The target is a cysteine protease from Coemansia.

Target sequence: MFSRFKLKIGLDCPFTVASIAREGAGMRLRELHGQWTPNTDCAGGPVDQCYSRNPRFLVRTDQETTVFARLQTPHTDNLPLINVSVFAFDDAVLGEMCASSGSYTNSPQGVATRSTAIGKSGPAEYLVVASTWDHDVDASFVLYFYSEHSVDITPLF

Starting nanobody binder, numbered sequentially along the chain: QVQLVESGGGLVQAGGSLRLSCAASGFSLSRYNSHWYRQAPGKEREWVAAIIFYSGSTHYADSVKGRFTISRDNAKNTVYLQMNSLKPEDTAVYYCNVSRITRSRDDENYWGQGTQVTVSS

In silico complex, binder last:
Amino acid sequence: MFSRFKLKIGLDCPFTVASIAREGAGMRLRELHGQWTPNTDCAGGPVDQCYSRNPRFLVRTDQETTVFARLQTPHTDNLPLINVSVFAFDDAVLGEMCASSGSYTNSPQGVATRSTAIGKSGPAEYLVVASTWDHDVDASFVLYFYSEHSVDITPLF
Amino acid sequence: QVQLVESGGGLVQAGGSLRLSCAASGFSLSRYNSHWYRQAPGKEREWVAAIIFYSGSTHYADSVKGRFTISRDNAKNTVYLQMNSLKPEDTAVYYCNVSRITRSRDDENYWGQGTQVTVSS
């Protein structure tokens, strides 16, 4: 089994929760809902052979836009270790990673990607994957997807 | 036909080395995460190693760290597991697994049929 790793935030570093929320200021917001179901939809991290079964959202752009994503689990007593990642979705398969929230963590604020630009070459597709580290998670999640310009978003689950 | 074929298993003395190969046919491995699993007699299948296609990062179970190395050669469409300093407890059938995310939730996820590795004392 993998060793779990939690991101430590140093108290002497200029880490600000307000800076993450401010990154969304002035952007368009889409609020999307989903759920992980034990042994079906909560399929583990990328080293797990079942990573491909985690919930995902198809994002379509028609112009370049800055985006970032926040994933939260607001209705669970035991916060799961989660990640949200944005990938190019080339020819209907997963391509390069554009952004990720990094290490799987169970923060009360959830996890968020850094801002990144997508859609540089005209209309394009991207996949946002909402994943758990563990297989036994039974939790609802909310995906907050921020974009400078309008995008189309379709859940694929 | 989509197929994964493992090879390179066999009998080896403790302290020895083997290199397993997992050759894919009928599809390209380039957009797949690749894994090795193993199953010893009477035990559940356990994860051994992974290589992640978009980062190239490699990951290992604690029991094999420092001894095993996973690698990938996209030109040969093959995933490898270099196993060094082998121990009797490494005796198992080794399985190659690859997966990738597509539009469907029932994404492409393929298993080989396995190759036996036996490490004698």

All structures and outcomes here are model predictions, and none has been tested experimentally.

The first step makes Y54L+R105H in the starting binder, the initial template. Y54 in CDR2 rests on target F87 and M97, while the contacts of R105 in CDR3 include a salt bridge to target D41. The pair is predicted to weaken binding greatly. No reliable pose emerges, so the cost cannot be assigned to either mutation.

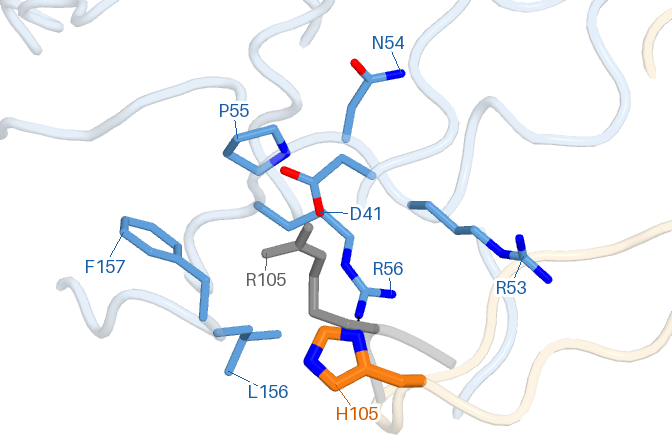
R105H near target D41, R53 and R56, with the old side chain gray, the new one orange and target residues blue. The close-ups each come from a single predicted structure, whose polar contacts are dashed; the text follows the consensus of the predictions, so the two can differ.

S34A+Y54W changes a CDR1 serine with no stable target contact, along with Y54. Of the template and the variant, the variant is by far the better predicted binder, and it becomes the template. W54 keeps target F87 and M97 and adds P46, Y51 and L94. The larger ring probably covers this hydrophobic patch more fully, although a structural contribution from A34 cannot be excluded.

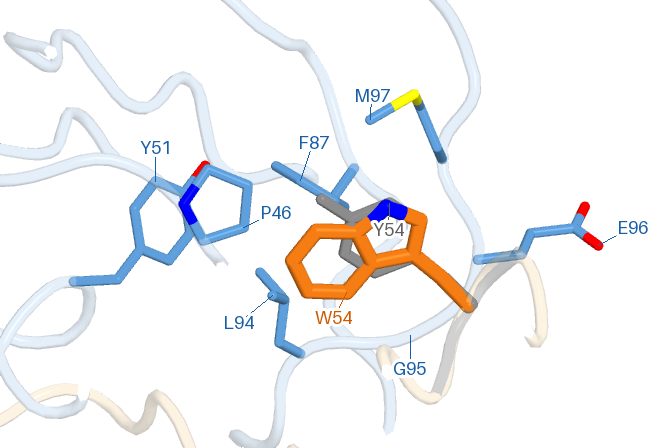
Y54W among target P46, Y51, F87, L94 and M97.

H59Q+R100W replaces a CDR2 contact with target V47 and a CDR3 contact with target V93. With these mutations, the target is expected to find the binder a far looser partner. The model cannot place the variant confidently, leaving the cause open.

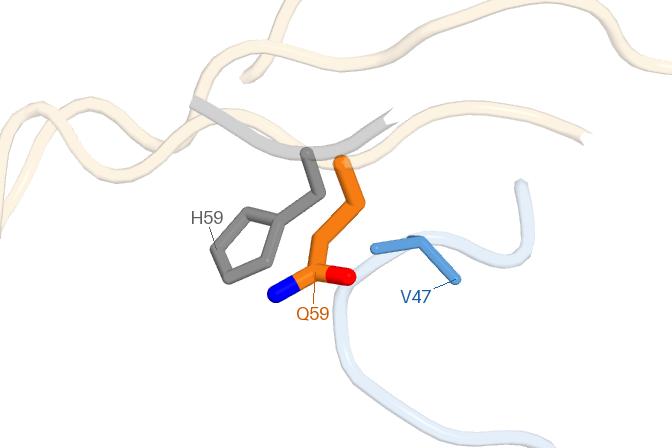
H59Q beside target V47.

N33L+S99T alters CDR1 and CDR3 residues that only graze target P46 and Q49, respectively. Given this pair, the model expects improved binding, and both are carried forward. L33 packs against target P46 and Y51, while T99 makes only light contact. Binder H35 also gains a hydrogen bond to the target P46 backbone. Leucine plausibly extends the nonpolar surface that W54 presents to the same two residues.

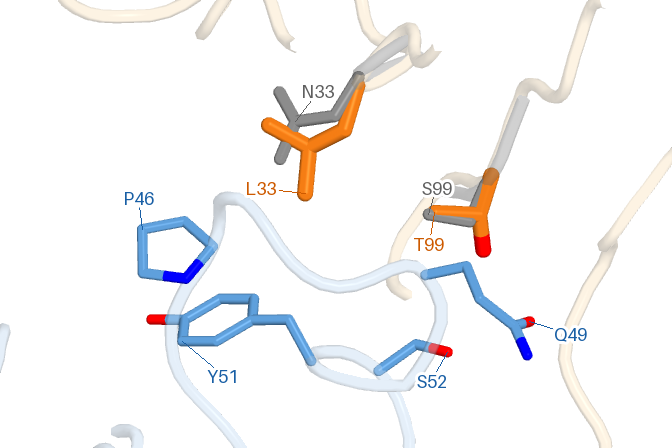
N33L+S99T with target P46, Q49, Y51 and S52.

The next step is R31L+S104W+R105Y. In the template, R31 in CDR1 forms a salt bridge with target D90, S104 brushes target R56, and R105 lies against target R53 and F157, hydrogen-bonding to the R53 backbone. The variant is predicted to associate much less readily. It has no dependable pose, but losing the polar contacts of two arginines may contribute.

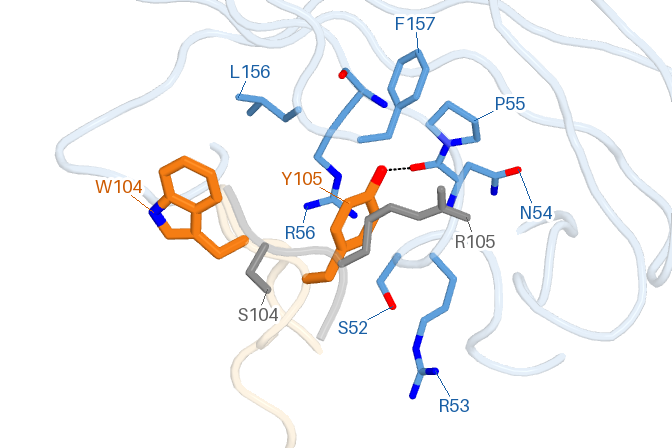
R105Y+S104W near target R53, R56 and F157.

R31N+W54V changes the partner of target D90 and the ring on the hydrophobic patch. The prediction is for binding much weaker than the template's. No convincing complex is obtained, though valine is probably too small to span the surface that tryptophan covers.

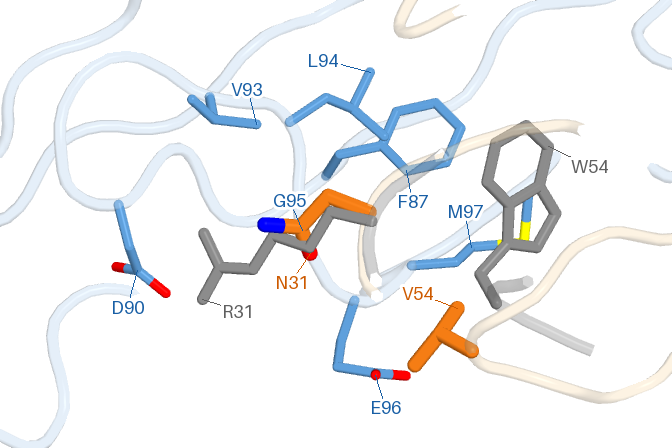
W54V+R31N laid onto the template's pose, near target F87, D90, L94 and M97.

S28T+Y32F+E108D makes conservative changes at two CDR1 positions and one in CDR3, none in steady contact with the target. The set is predicted to strengthen binding and gives the new template. The new residues also lack stable contacts. Elsewhere, binder T99 settles against target Q49, and binder R31 loses its salt bridge to target D90. These changes do not clearly explain the gain, which may reflect loop conformation.

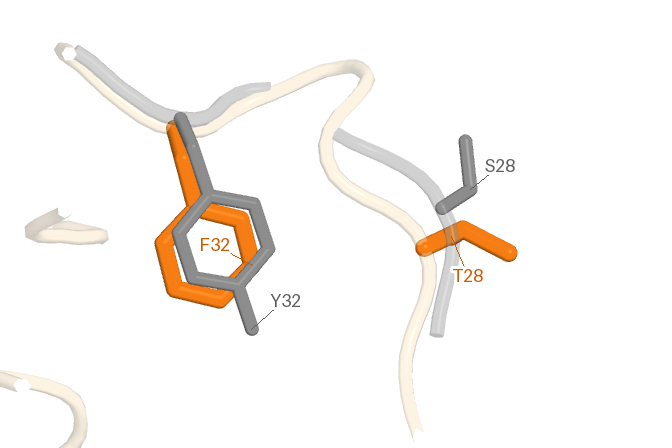
S28T+Y32F, with no target residue close enough to be drawn.

R31F+F53I replaces R31, now hydrogen-bonded to the backbone of target D90 and V93, and F53, which lies on target L94 and G95 from CDR2. Of the two designs, the template is the much better predicted binder. The variant's pose is uncertain, but a phenylalanine side chain cannot donate the arginine's hydrogen bonds.

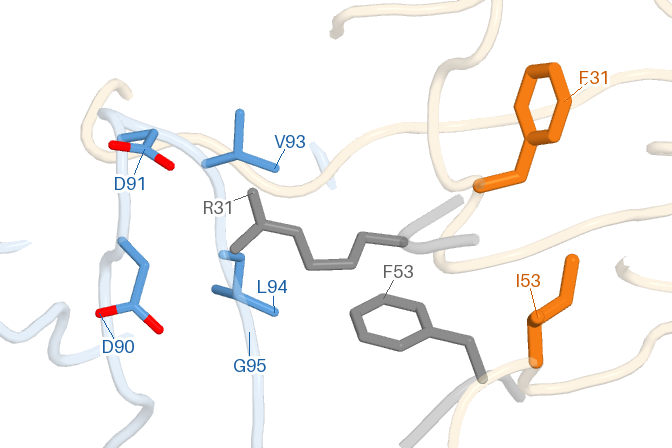
R31F+F53I laid onto the template's pose, near target D90, V93, L94 and G95.

H35L+R105A pairs a change at R105 with one at H35, a CDR1 residue that packs along the target's V47–Q49 loop and bonds to the backbone of P46 and D48. The target is expected to hold this variant far more loosely. No trustworthy pose results. Neither new side chain can form hydrogen bonds, which may account for the loss.

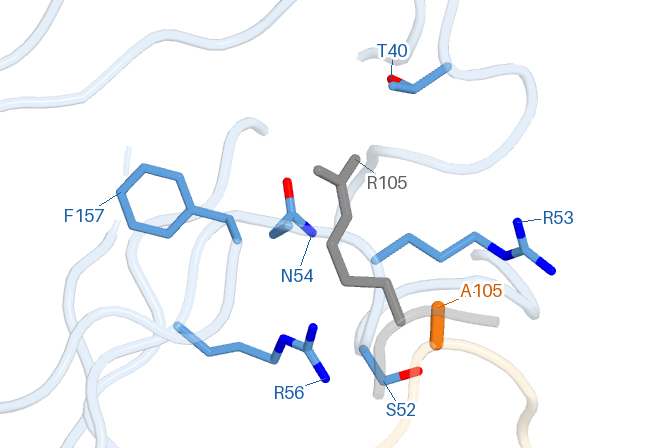
R105A near target R53, R56 and F157.

N97D+R103F+D106Q falls within CDR3. N97 grazes target Q49, R103 packs on target F89 and L156 near the like-charged R60, and D106 forms a salt bridge with target R53. The model expects greatly diminished binding and finds no clear pose. Any relief of repulsion at position 103 may be outweighed by the lost salt bridge or the new charge at 97.

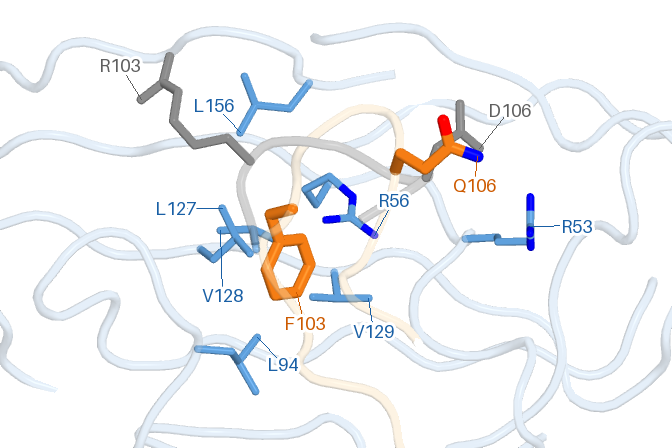
R103F+D106Q laid onto the template's pose, near target R53, R56 and L156.

L33M+I52V+R105W changes R105 and two residues touching target P46: L33, which also meets Y51, and I52 in CDR2, which also meets V47. The variant is predicted to associate far less readily. M33 retains only target Y51 and V52 only P46, while W105 keeps its packing but lacks the hydrogen bond to target R53. Binder H35 and framework Y37 lose their bonds to target D48, suggesting a poorer fit around that loop.

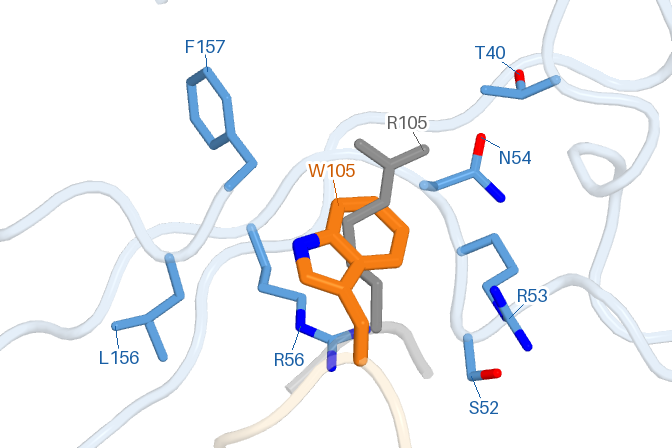
R105W near target R53, R56 and F157.

L33Y+R103Y puts tyrosines in place of the leucine on target P46 and Y51 and the arginine on target F89 and L156. Predicted binding falls far below the template's. Y33 trades target P46 for Q49, and Y103 trades L156 for A92. Binder H35 and Y37 again lose hydrogen bonds to the target loop, perhaps because the ring at 33 displaces it.

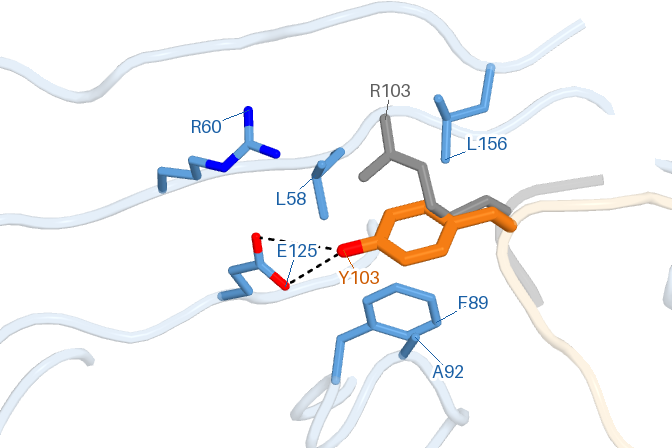
R103Y near target R60, F89, A92 and L156.

L33N+W54F restores asparagine at 33 and shrinks the ring at 54, the two positions that share target P46 and Y51. The pair is predicted to weaken binding sharply. N33 makes only glancing contact, F54 misses target L94, and the hydrogen bonds to target D48 disappear. Reduced hydrophobic coverage is the likely cause.

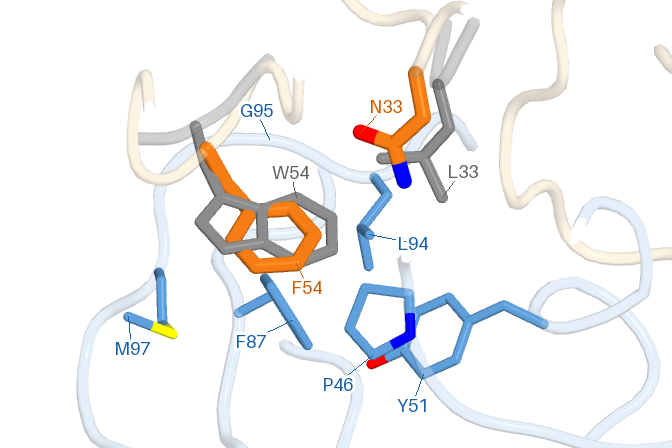
W54F+L33N with target P46, Y51, F87, L94 and M97.

I52Q+T102R changes the isoleucine on target P46 and V47 and a CDR3 threonine whose backbone bonds to target R56. The template is the better predicted binder by a wide margin. R102 keeps the backbone bond, but Q52 loses target V47, and the bonds to target D48 are lost too. A polar amide probably suits this nonpolar spot poorly, and the added arginine near target R56 may also be unfavorable.

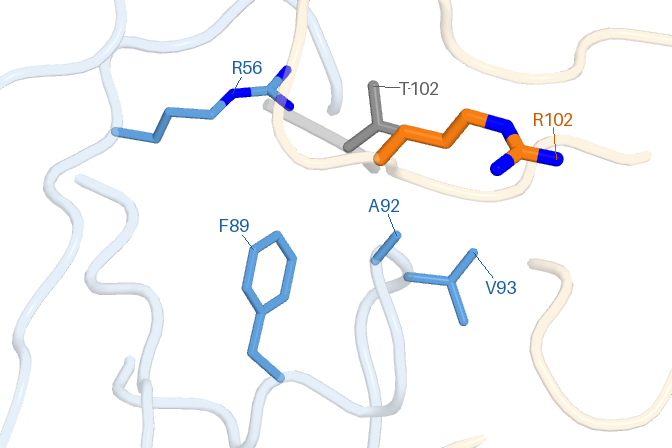
T102R near target R56, F89, A92 and V93.

F53I+I101F exchanges residue types between two contacts with target L94. I101 in CDR3 also touches target Y51 and S52 and pairs with L94 backbone to backbone. The target is expected to find this variant a much looser partner. No pose is well supported, so it is only an inference that side-chain shape matters here as well as hydrophobicity.

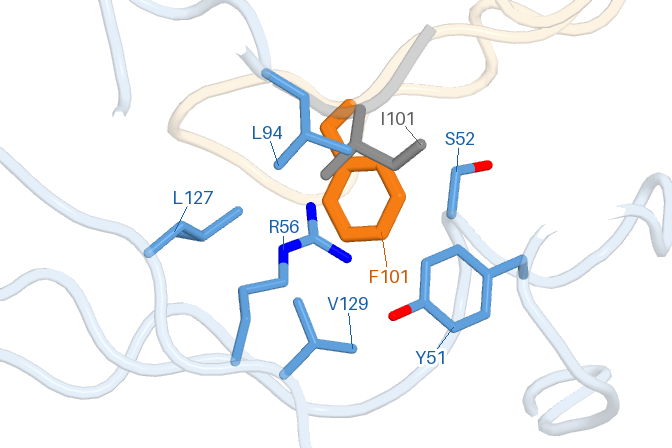
I101F near target Y51, S52 and L94.

A50G+R103P removes a CDR2 methyl group resting on target V47 and the arginine on target F89 and L156. The model expects much diminished binding, with no settled pose. Proline could distort CDR3 next to the backbone bond made by binder T102.

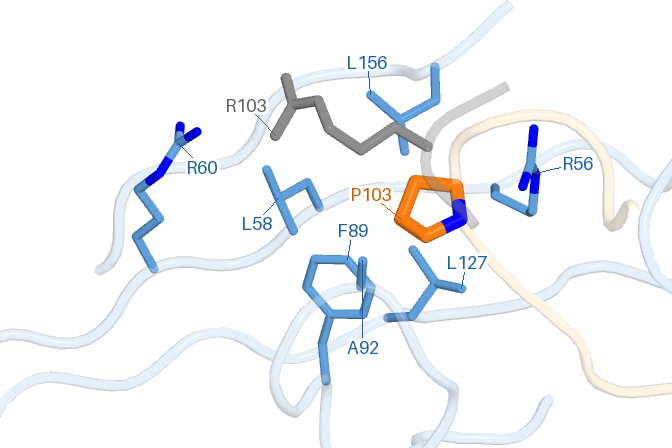
R103P near target R56, R60, F89 and L156.

R31I+H35L replaces two CDR1 residues that hydrogen-bond to the target backbone, R31 at D90 and V93 and H35 at P46 and D48. The variant is predicted to associate much less readily. Its pose shifts, placing I31 on target G95 and E96 and L35 on target P46 and V47, and binder Y37 loses its bonds to target D48 and Q49. The polar side chains probably hold the binder in register.

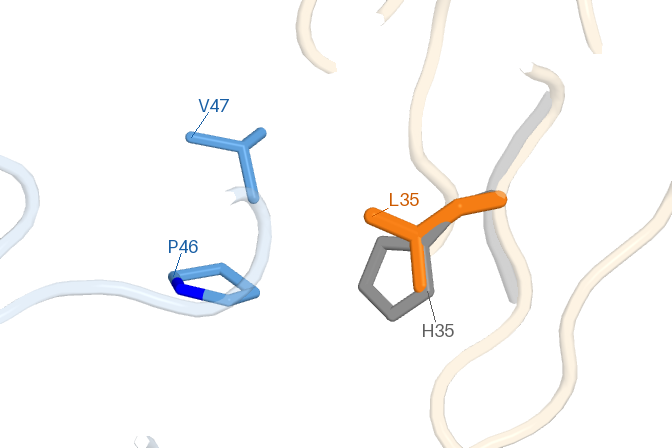
H35L with target P46 and V47, with the template laid onto the variant's pose.

W54F+T99S trims the ring on the hydrophobic patch and the threonine against target Q49. The prediction is for greatly weakened binding. F54 touches the same five target residues as W54, but S99 only skims Q49 and S52, and binder L33 and H35 lose contacts with the target loop. Smaller side chains may fill the interface less snugly even where they reach the same neighbors.

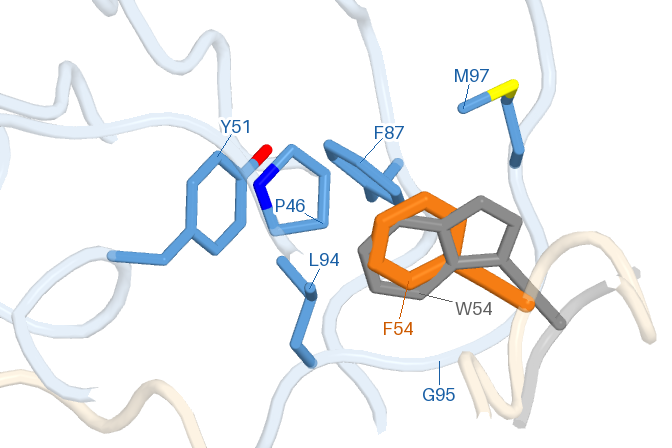
W54F among target P46, Y51, F87, L94 and M97.

The best design overall carries S28T+Y32F+N33L+S34A+Y54W+S99T+E108D. It has a confidently modelled interface and is predicted to bind far better than the starting nanobody.

Final sequence: QVQLVESGGGLVQAGGSLRLSCAASGFTLSRFLAHWYRQAPGKEREWVAAIIFWSGSTHYADSVKGRFTISRDNAKNTVYLQMNSLKPEDTAVYYCNVTRITRSRDDDNYWGQGTQVTVSS

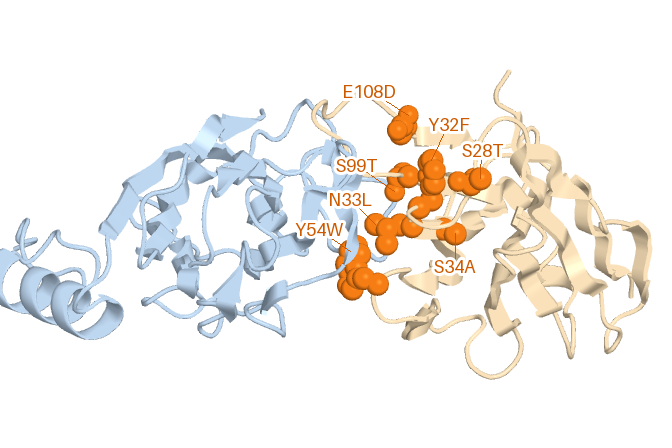
The final complex, with the target pale blue, the binder pale orange and side chains that differ from the start as orange spheres.

The predictions favor a binder that covers the hydrophobic patch of target P46, Y51, F87, L94 and M97, with tryptophan at 54 and leucine at 33, flanked by I52, F53 and I101. Along the target's P46–Q49 loop, they favor hydrogen bonding from binder H35 and Y37, with threonine at 99 against target Q49. At the edges, they favor keeping binder R31 for the backbone of target D90 and V93, R105 and D106 for target R53, and the CDR3 backbone bonds to target R56 and L94. The salt bridge to target D90 appears dispensable, since the best design lacks it and several poorer variants regain it.

The predictions disfavor smaller residues at 54, polar or aromatic ones at 33, and nonpolar replacements for R31, H35 or R105. Because every step combines mutations, these preferences are inferred from recurring patterns, and no single mutation's effect is isolated.